Editing a nanobody against the helix and strand of an ACT domain-containing protein

A binder for the ACT domain-containing protein from Erythrobacteraceae has to satisfy two kinds of surface at once. One is a β-strand whose backbone can form hydrogen bonds with a matching stretch of binder. The other is a neighbouring helix that presents charged, polar and small nonpolar side chains close together. A side chain that suits one neighbour may therefore sit badly against the next. The starting binder is a nanobody, a single antibody domain that meets its target through loops called CDRs, held on a framework. Both structures and binding changes here are computed, by a model that judges predicted interfaces; nothing has been measured.

Target sequence: MIELVNFRVTAHSSSGLLCKILGLFAQLGLPAPILQVSLVGVSMRIELSLANFGDARAQIVARKISGFVGVESVTVI

Starting nanobody sequence: DVQLQASGGGSVQAGGSLRLSCVASQNISSLTEQGWYRQVPGSQRERVALIDGNLSIIAGSVEGRFTISRDNAKNSIYLQMNNLKPEDSAVYYCRAESEGDYWGQGTQVTVSS

Residues are numbered sequentially along each chain, not by an antibody scheme. In the starting model, CDR2 does most of the work. Binder residues Asn54, Ser56 and Ile58 form backbone-to-backbone hydrogen bonds with the target strand, Asn54 to Val74, Ser56 to Val74 and Val76, and Ile58 to Val76. The Asn54 side chain also hydrogen-bonds to the backbone of target Ser66 and Val71 and rests against Ser66 and Ser73. Leu55 lies against target Ala62, Arg63 and Val74, while Ile57 touches Gln59 and Val76. Charge pairs surround this core: binder Asp52 (CDR2) and Glu33 (CDR1) with target Arg63, and framework residues Arg47 and Glu63 with target Asp55 and Arg8. Glu63 also contacts Ile77. This design is the first current lead.

Round 1 combines L55D and S56Q in CDR2, and the pair ranks far lower than the current lead. Leu55 had nonpolar contact with target Ala62 and Val74 and also touched Arg63; Ser56 had its backbone bonds to Val74 and Val76. The model finds no reliable placement for the variant, so no new contacts can be read. A likely reason is that a charged aspartate is a poor replacement for leucine beside Ala62 and Val74. Neither edit is kept.

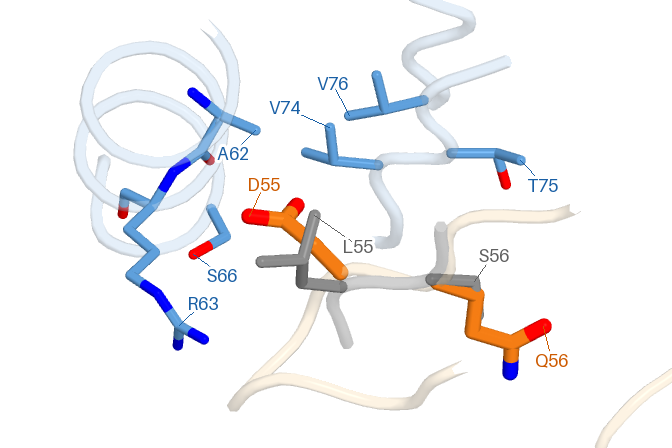
L55D and S56Q near target residues Ala62, Arg63, Val74 and Val76, with the variant laid onto the earlier design's pose; the old side chains are gray, the new ones orange and the target's residues blue. These views use one predicted model apiece and draw its polar contacts as dashes; some don't hold up in repeat predictions, and the text doesn't count them.

Round 2 brings D52E and N54H, also in CDR2, and is predicted to diminish binding severely. Glu52 keeps the salt bridge to target Arg63 but not the broader contact Asp52 had with it. His54 keeps its links to Val71 and Val74, yet gives up Ser66 and Ser73 and touches Glu72 instead. The salt bridge from binder Glu33 to Arg63 also disappears. Histidine's bulkier ring may fit less well where asparagine sat, though the two edits cannot be separated here. The current lead stays as it was.

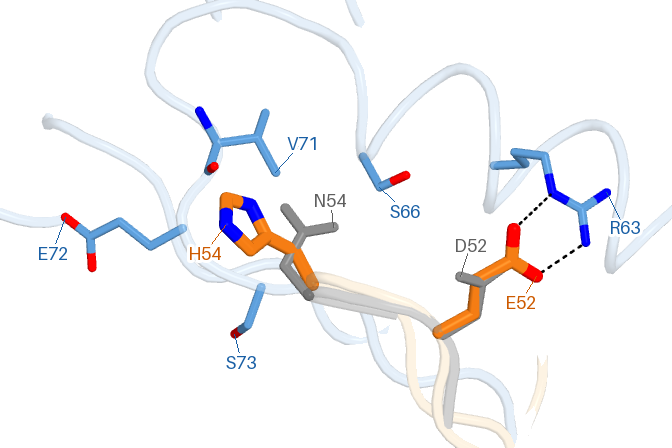
N54H and D52E, drawn with target residues Arg63, Ser66, Val71, Glu72 and Ser73.

Round 3 tests D52Y with I57F, and predicted binding is greatly reduced. Asp52 had paired its negative charge with target Arg63, and Ile57 had lain against Gln59 and Val76. The variant has no dependable modelled position, so the fate of those contacts is unknown. Tyrosine is neutral and cannot replace aspartate's charge opposite Arg63, which may be part of the problem; the share due to Phe57 remains open. Both edits are dropped.

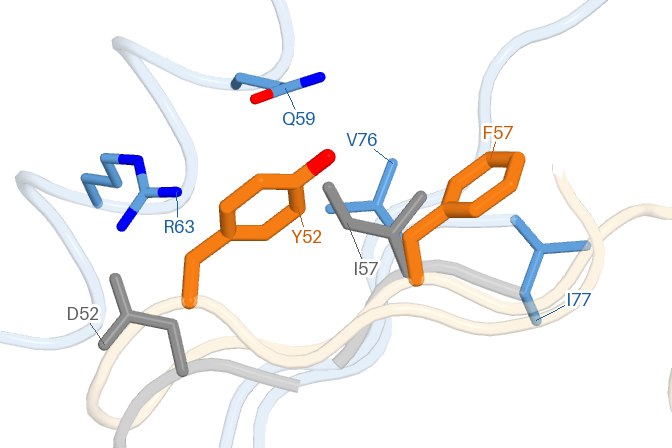
D52Y and I57F near target residues Gln59, Arg63 and Val76, with the variant laid onto the earlier design's pose.

Round 4 pairs N54R with I58W, and the result underperforms the current lead in silico, though less drastically than the variants so far. Arg54 holds on to the backbones of target Val71 and Val74 but leaves Ser66 and Ser73 for Glu72. Trp58 retains the backbone bond to Val76. Elsewhere, Ser56 gains a hydrogen bond to Thr75, while Arg47 exchanges its salt bridge with Asp55 for a hydrogen bond to Gln59. The loss of that charge pair may outweigh the new polar contacts. Neither edit is carried forward.

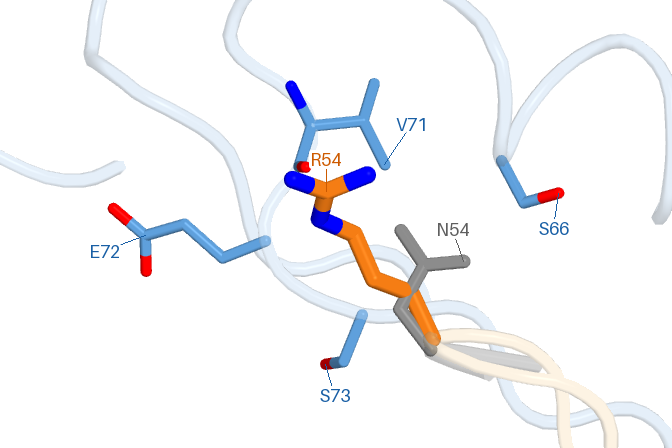
N54R, drawn with target residues Ser66, Val71, Glu72 and Ser73.

Round 5 introduces L55V and S56E, and predicted binding is essentially unchanged. Val55 still meets target Ala62 and Arg63 but no longer reaches Val74. Glu56 preserves both backbone bonds and adds a hydrogen bond and close contact with Thr75. Asn54 shifts its side-chain bonding from the backbones of Ser66 and Val71 to that of Glu72, and also leaves the surface of Ser66. The gains at Thr75 may offset what the smaller valine and the shifted asparagine lose. With no improvement to keep, the current lead stands.

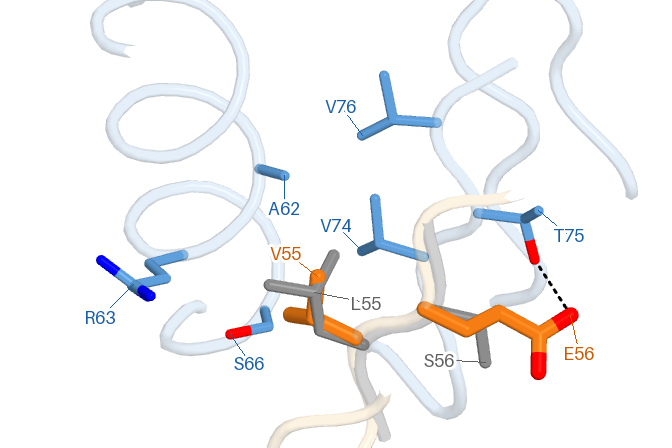
L55V and S56E, drawn with target residues Ala62, Arg63, Ser66, Val74, Thr75 and Val76.

Round 6 joins L55V to I57M, and the variant ranks level with the current lead. Val55 again loses target Val74, and Met57 keeps Val76 but not Gln59. The Glu33 salt bridge to Arg63 is gone, as are the Asn54 contacts with Ser66, while Asn54 gains a bond to the backbone of Glu72 and Ser56 one to Thr75. Both new side chains are still nonpolar, which may help explain why the changes balance out. The edits are not adopted.

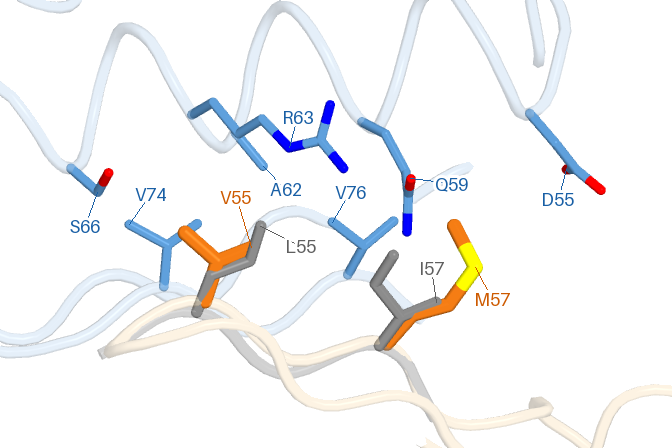
L55V and I57M, drawn with target residues Gln59, Ala62, Arg63, Ser66, Val74 and Val76.

Round 7 places I57L beside I58F, and is expected to reduce affinity by a large margin. Ile57 had touched target Gln59 and Val76; Ile58 had contributed a backbone bond to Val76. No trustworthy arrangement emerges for the variant, so its contacts offer no explanation. Phenylalanine's larger aromatic ring may be hard to accommodate at position 58, but Leu57 could also contribute. The current lead is unaltered.

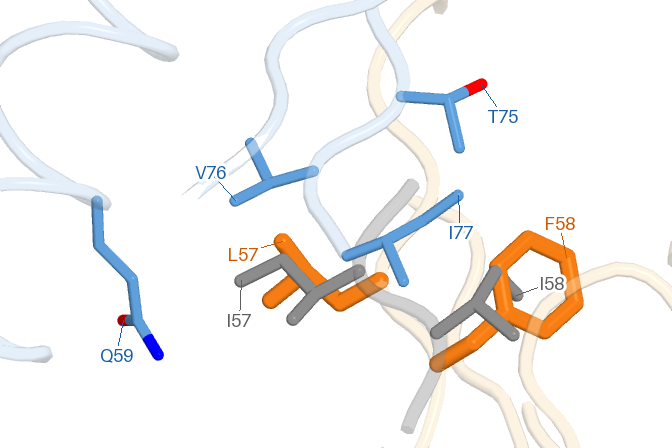
I58F and I57L, drawn with target residues Gln59, Thr75, Val76 and Ile77.

Round 8 carries N54F and I58M, and ranks far below the current lead. Asn54 had used its polar side chain to bond to the backbones of target Ser66 and Val71, and Ile58 had its backbone bond to Val76. The variant's position is too uncertain to show what remains. Phenylalanine has no side-chain group able to make asparagine's hydrogen bonds, a plausible cost whatever Met58 adds to it. Both edits are set aside.

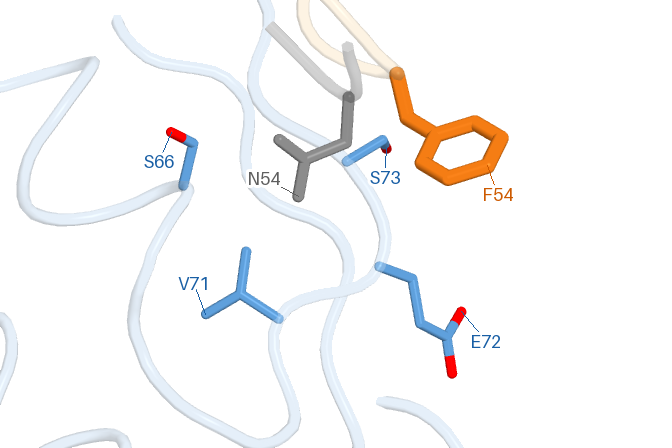
N54F near target residues Ser66, Val71, Glu72 and Ser73, with the variant laid onto the earlier design's pose.

Round 9 applies D52V and L55I, and predicted binding is reduced, by a clear but not extreme amount. Val52 makes no lasting contact with the target, so the salt bridge from position 52 to Arg63 is lost, and the one from Glu33 goes too. Ile55 keeps Ala62 and Arg63 and exchanges Val74 for Ser66. Asn54 reaches Glu72 but loses its bonds to the backbones of Ser66 and Val71. Uncharged valine cannot pair with Arg63, which probably matters here. The current lead remains in place.

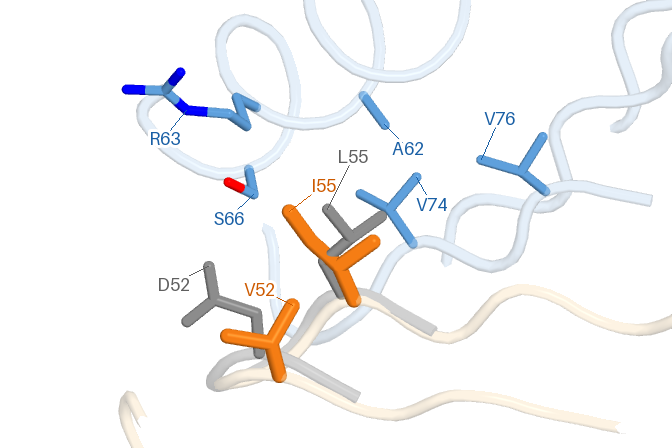
L55I and D52V, drawn with target residues Ala62, Arg63, Ser66, Val74 and Val76.

Round 10 makes L55R and I58Q, and the pair underperforms heavily in silico. Leu55 had been in contact with target Ala62, Arg63 and Val74, and Ile58 had its backbone bond to Val76. The model cannot place the variant with any certainty. Arg55 would bring a positive charge to a spot next to the target's own Arg63, and that repulsion is a reasonable suspect, although Gln58 is not cleared. Neither edit goes forward.

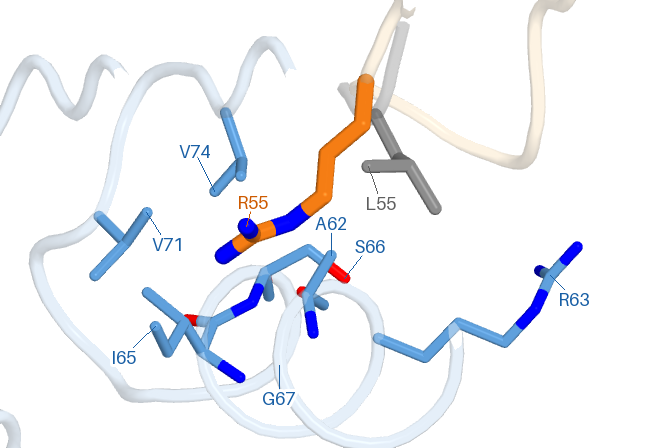
L55R near target residues Ala62, Arg63, Ser66 and Val74, with the variant laid onto the earlier design's pose.

Round 11 sets S56A alongside I58P, and is predicted to diminish binding strongly. Both original residues had served through their backbones, Ser56 with target Val74 and Val76, Ile58 with Val76. The modelled placement is too doubtful to say whether any of these bonds survive. Proline's ring restricts the backbone, which could disturb this pairing with the strand; the effect of Ala56 cannot be told apart. The current lead is retained.

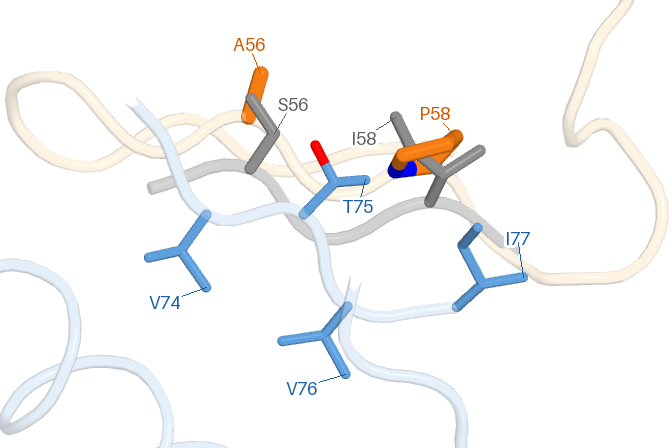
S56A and I58P near target residues Val74, Thr75 and Val76, with the variant laid onto the earlier design's pose.

Round 12 unites N54A and I58F, and affinity is expected to be much reduced. Asn54 had bonded through its side chain to the backbones of target Ser66 and Val71, and Ile58 had its backbone bond to Val76. Again, the variant gives no firm interface to inspect. Alanine is too short and nonpolar to replace asparagine's side-chain hydrogen bonds, which may account for some of the drop, with Phe58 as a second possible cause. Both edits are discarded.

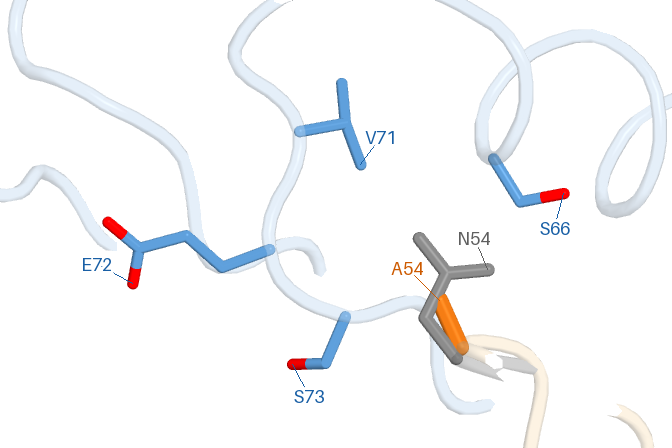
N54A, drawn with target residues Ser66, Val71, Glu72 and Ser73.

Round 13 combines S56I and I58L, and the variant outperforms the current lead in silico. Ile56 keeps the backbone bonds to target Val74 and Val76 and adds side-chain contact with Thr75, which serine lacked. Leu58 keeps the backbone bond to Val76 with no other recorded change. The larger nonpolar side chain at position 56 may supply the gain, but the contribution of Leu58 is not isolated. Both edits are carried forward in the new current lead.

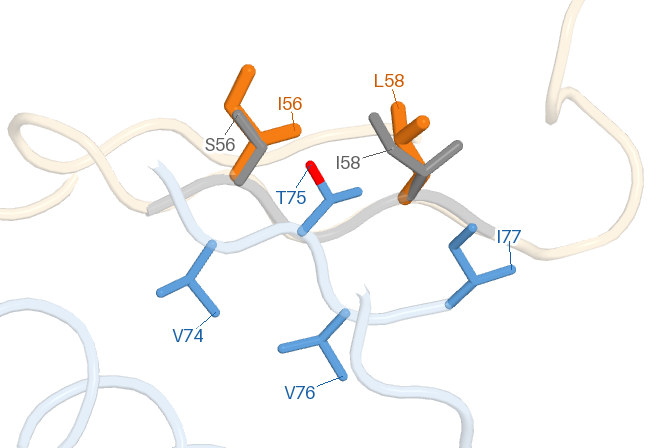
S56I and I58L, drawn with target residues Val74, Thr75, Val76 and Ile77.

Round 14 adds I57V and L58A to that design, and ranks far lower. The contacts do not explain this: Val57 still touches target Gln59 and Val76, and Ala58 still forms its backbone bond to Val76. Both new side chains are smaller, so lost nonpolar bulk is a possible cause, but only a tentative one. The current lead keeps Ile57 and Leu58.

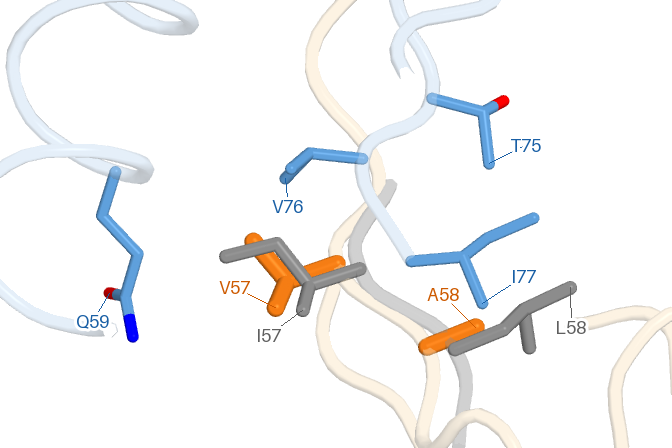
I57V and L58A, drawn with target residues Gln59, Thr75, Val76 and Ile77.

Round 15 tries D52E in CDR2 with S98L in CDR3, and predicted binding is improved. In the current lead, Asp52 holds target Arg63 by a salt bridge alone; Glu52 keeps that bridge and also lies against the arginine. Asn54 gains contact with Glu72. Residue 98 has no lasting contact with the target before or after, so any part played by Leu98 is unexplained. Glutamate keeps the negative charge on a longer side chain, which may favour the wider contact. Both edits enter the current lead.

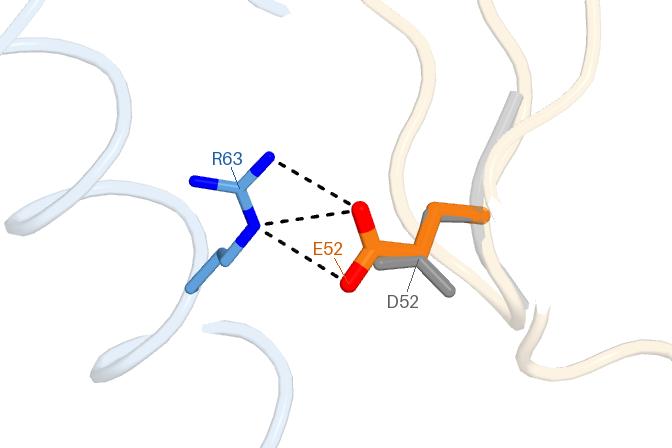
D52E, drawn with target residue Arg63.

Round 16 puts I56P and I57F into this lead, and predicted binding falls steeply. Ile56 had bonded through its backbone to target Val74 and Val76 and touched Thr75, while Ile57 had rested on Gln59. The variant cannot be positioned with confidence. Proline's restricted backbone is a likely difficulty at a residue that pairs with the strand, but the edits were made together, so Phe57 cannot be judged alone. The current lead is unchanged.

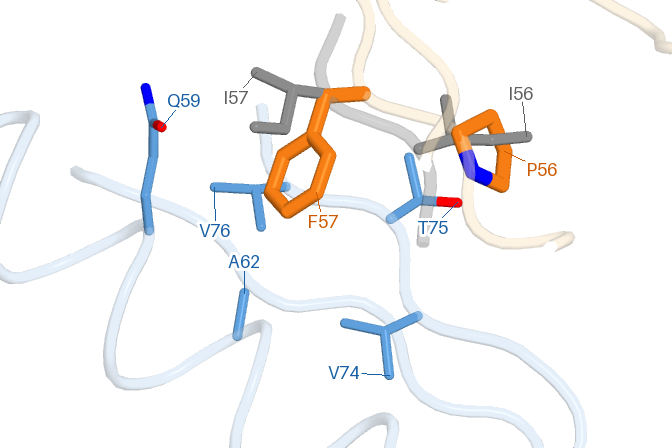
I57F and I56P near target residues Gln59, Ala62, Val74, Thr75 and Val76, with the variant laid onto the earlier design's pose.

Round 17 couples E33Q in CDR1 with I57F in CDR2, and is predicted to boost binding over the current lead. Gln33 gives up the salt bridge to target Arg63 and only grazes Gln59 and Arg63. Phe57 keeps Gln59 and extends to Ala62 and Val76. The larger aromatic side chain may repay the lost charge pair, though the effect of Gln33 is not separated. Both edits are accepted.

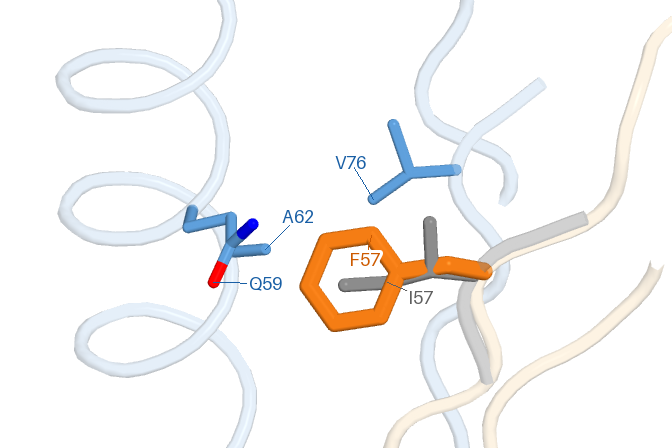
I57F, drawn with target residues Gln59, Ala62 and Val76.

The design from round 17 is the overall best, and it ranks far above the starting nanobody. It carries E33Q, D52E, S56I, I57F, I58L and S98L.

Final nanobody sequence: DVQLQASGGGSVQAGGSLRLSCVASQNISSLTQQGWYRQVPGSQRERVALIEGNLIFLAGSVEGRFTISRDNAKNSIYLQMNNLKPEDSAVYYCRAELEGDYWGQGTQVTVSS

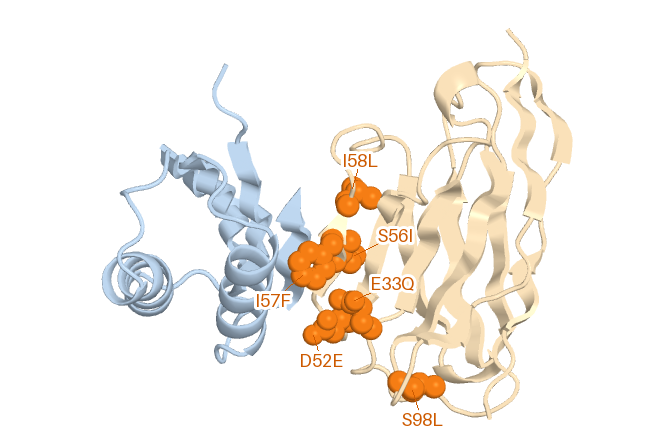
The whole final complex, with the target in pale blue, the binder in pale orange and the side chains that differ from the start as orange spheres.

What this target wants, as far as the predictions go, is a CDR2 that pairs with the strand while placing the right side chains against the helix. Position 52 favours a negative charge for target Arg63. Glutamate is in the final design, and both uncharged replacements came with losses; the failure of glutamate beside His54 shows that its neighbours matter. Position 54 favours asparagine, which is small and polar enough to reach the backbones of Ser66 and Val71. Histidine, arginine, phenylalanine and alanine all appeared in losing pairs.

Position 55 suits a nonpolar side chain against Ala62 and Arg63. Leucine stays, valine was tolerated twice, and the charged replacements coincided with large losses. Position 56 needs a backbone free to pair with Val74 and Val76, and isoleucine adds contact with Thr75. Glutamate was tolerated there, whereas proline is best avoided at 56 and 58. Position 57 favours a broad nonpolar side chain over Gln59, Ala62 and Val76. Phenylalanine succeeded only in its third pairing, so its earlier failures may belong to its partners or to the surrounding design. Position 58 favours leucine, with the large aromatics, alanine and glutamine all found in losing pairs.

Around this core, the predictions retain the charge pairs of Arg47 with Asp55 and Glu63 with Arg8. The one from Glu33 to Arg63 seems dispensable when other contacts compensate. Since every round changed two residues, these preferences are best read as leanings for each position, not as proven single effects.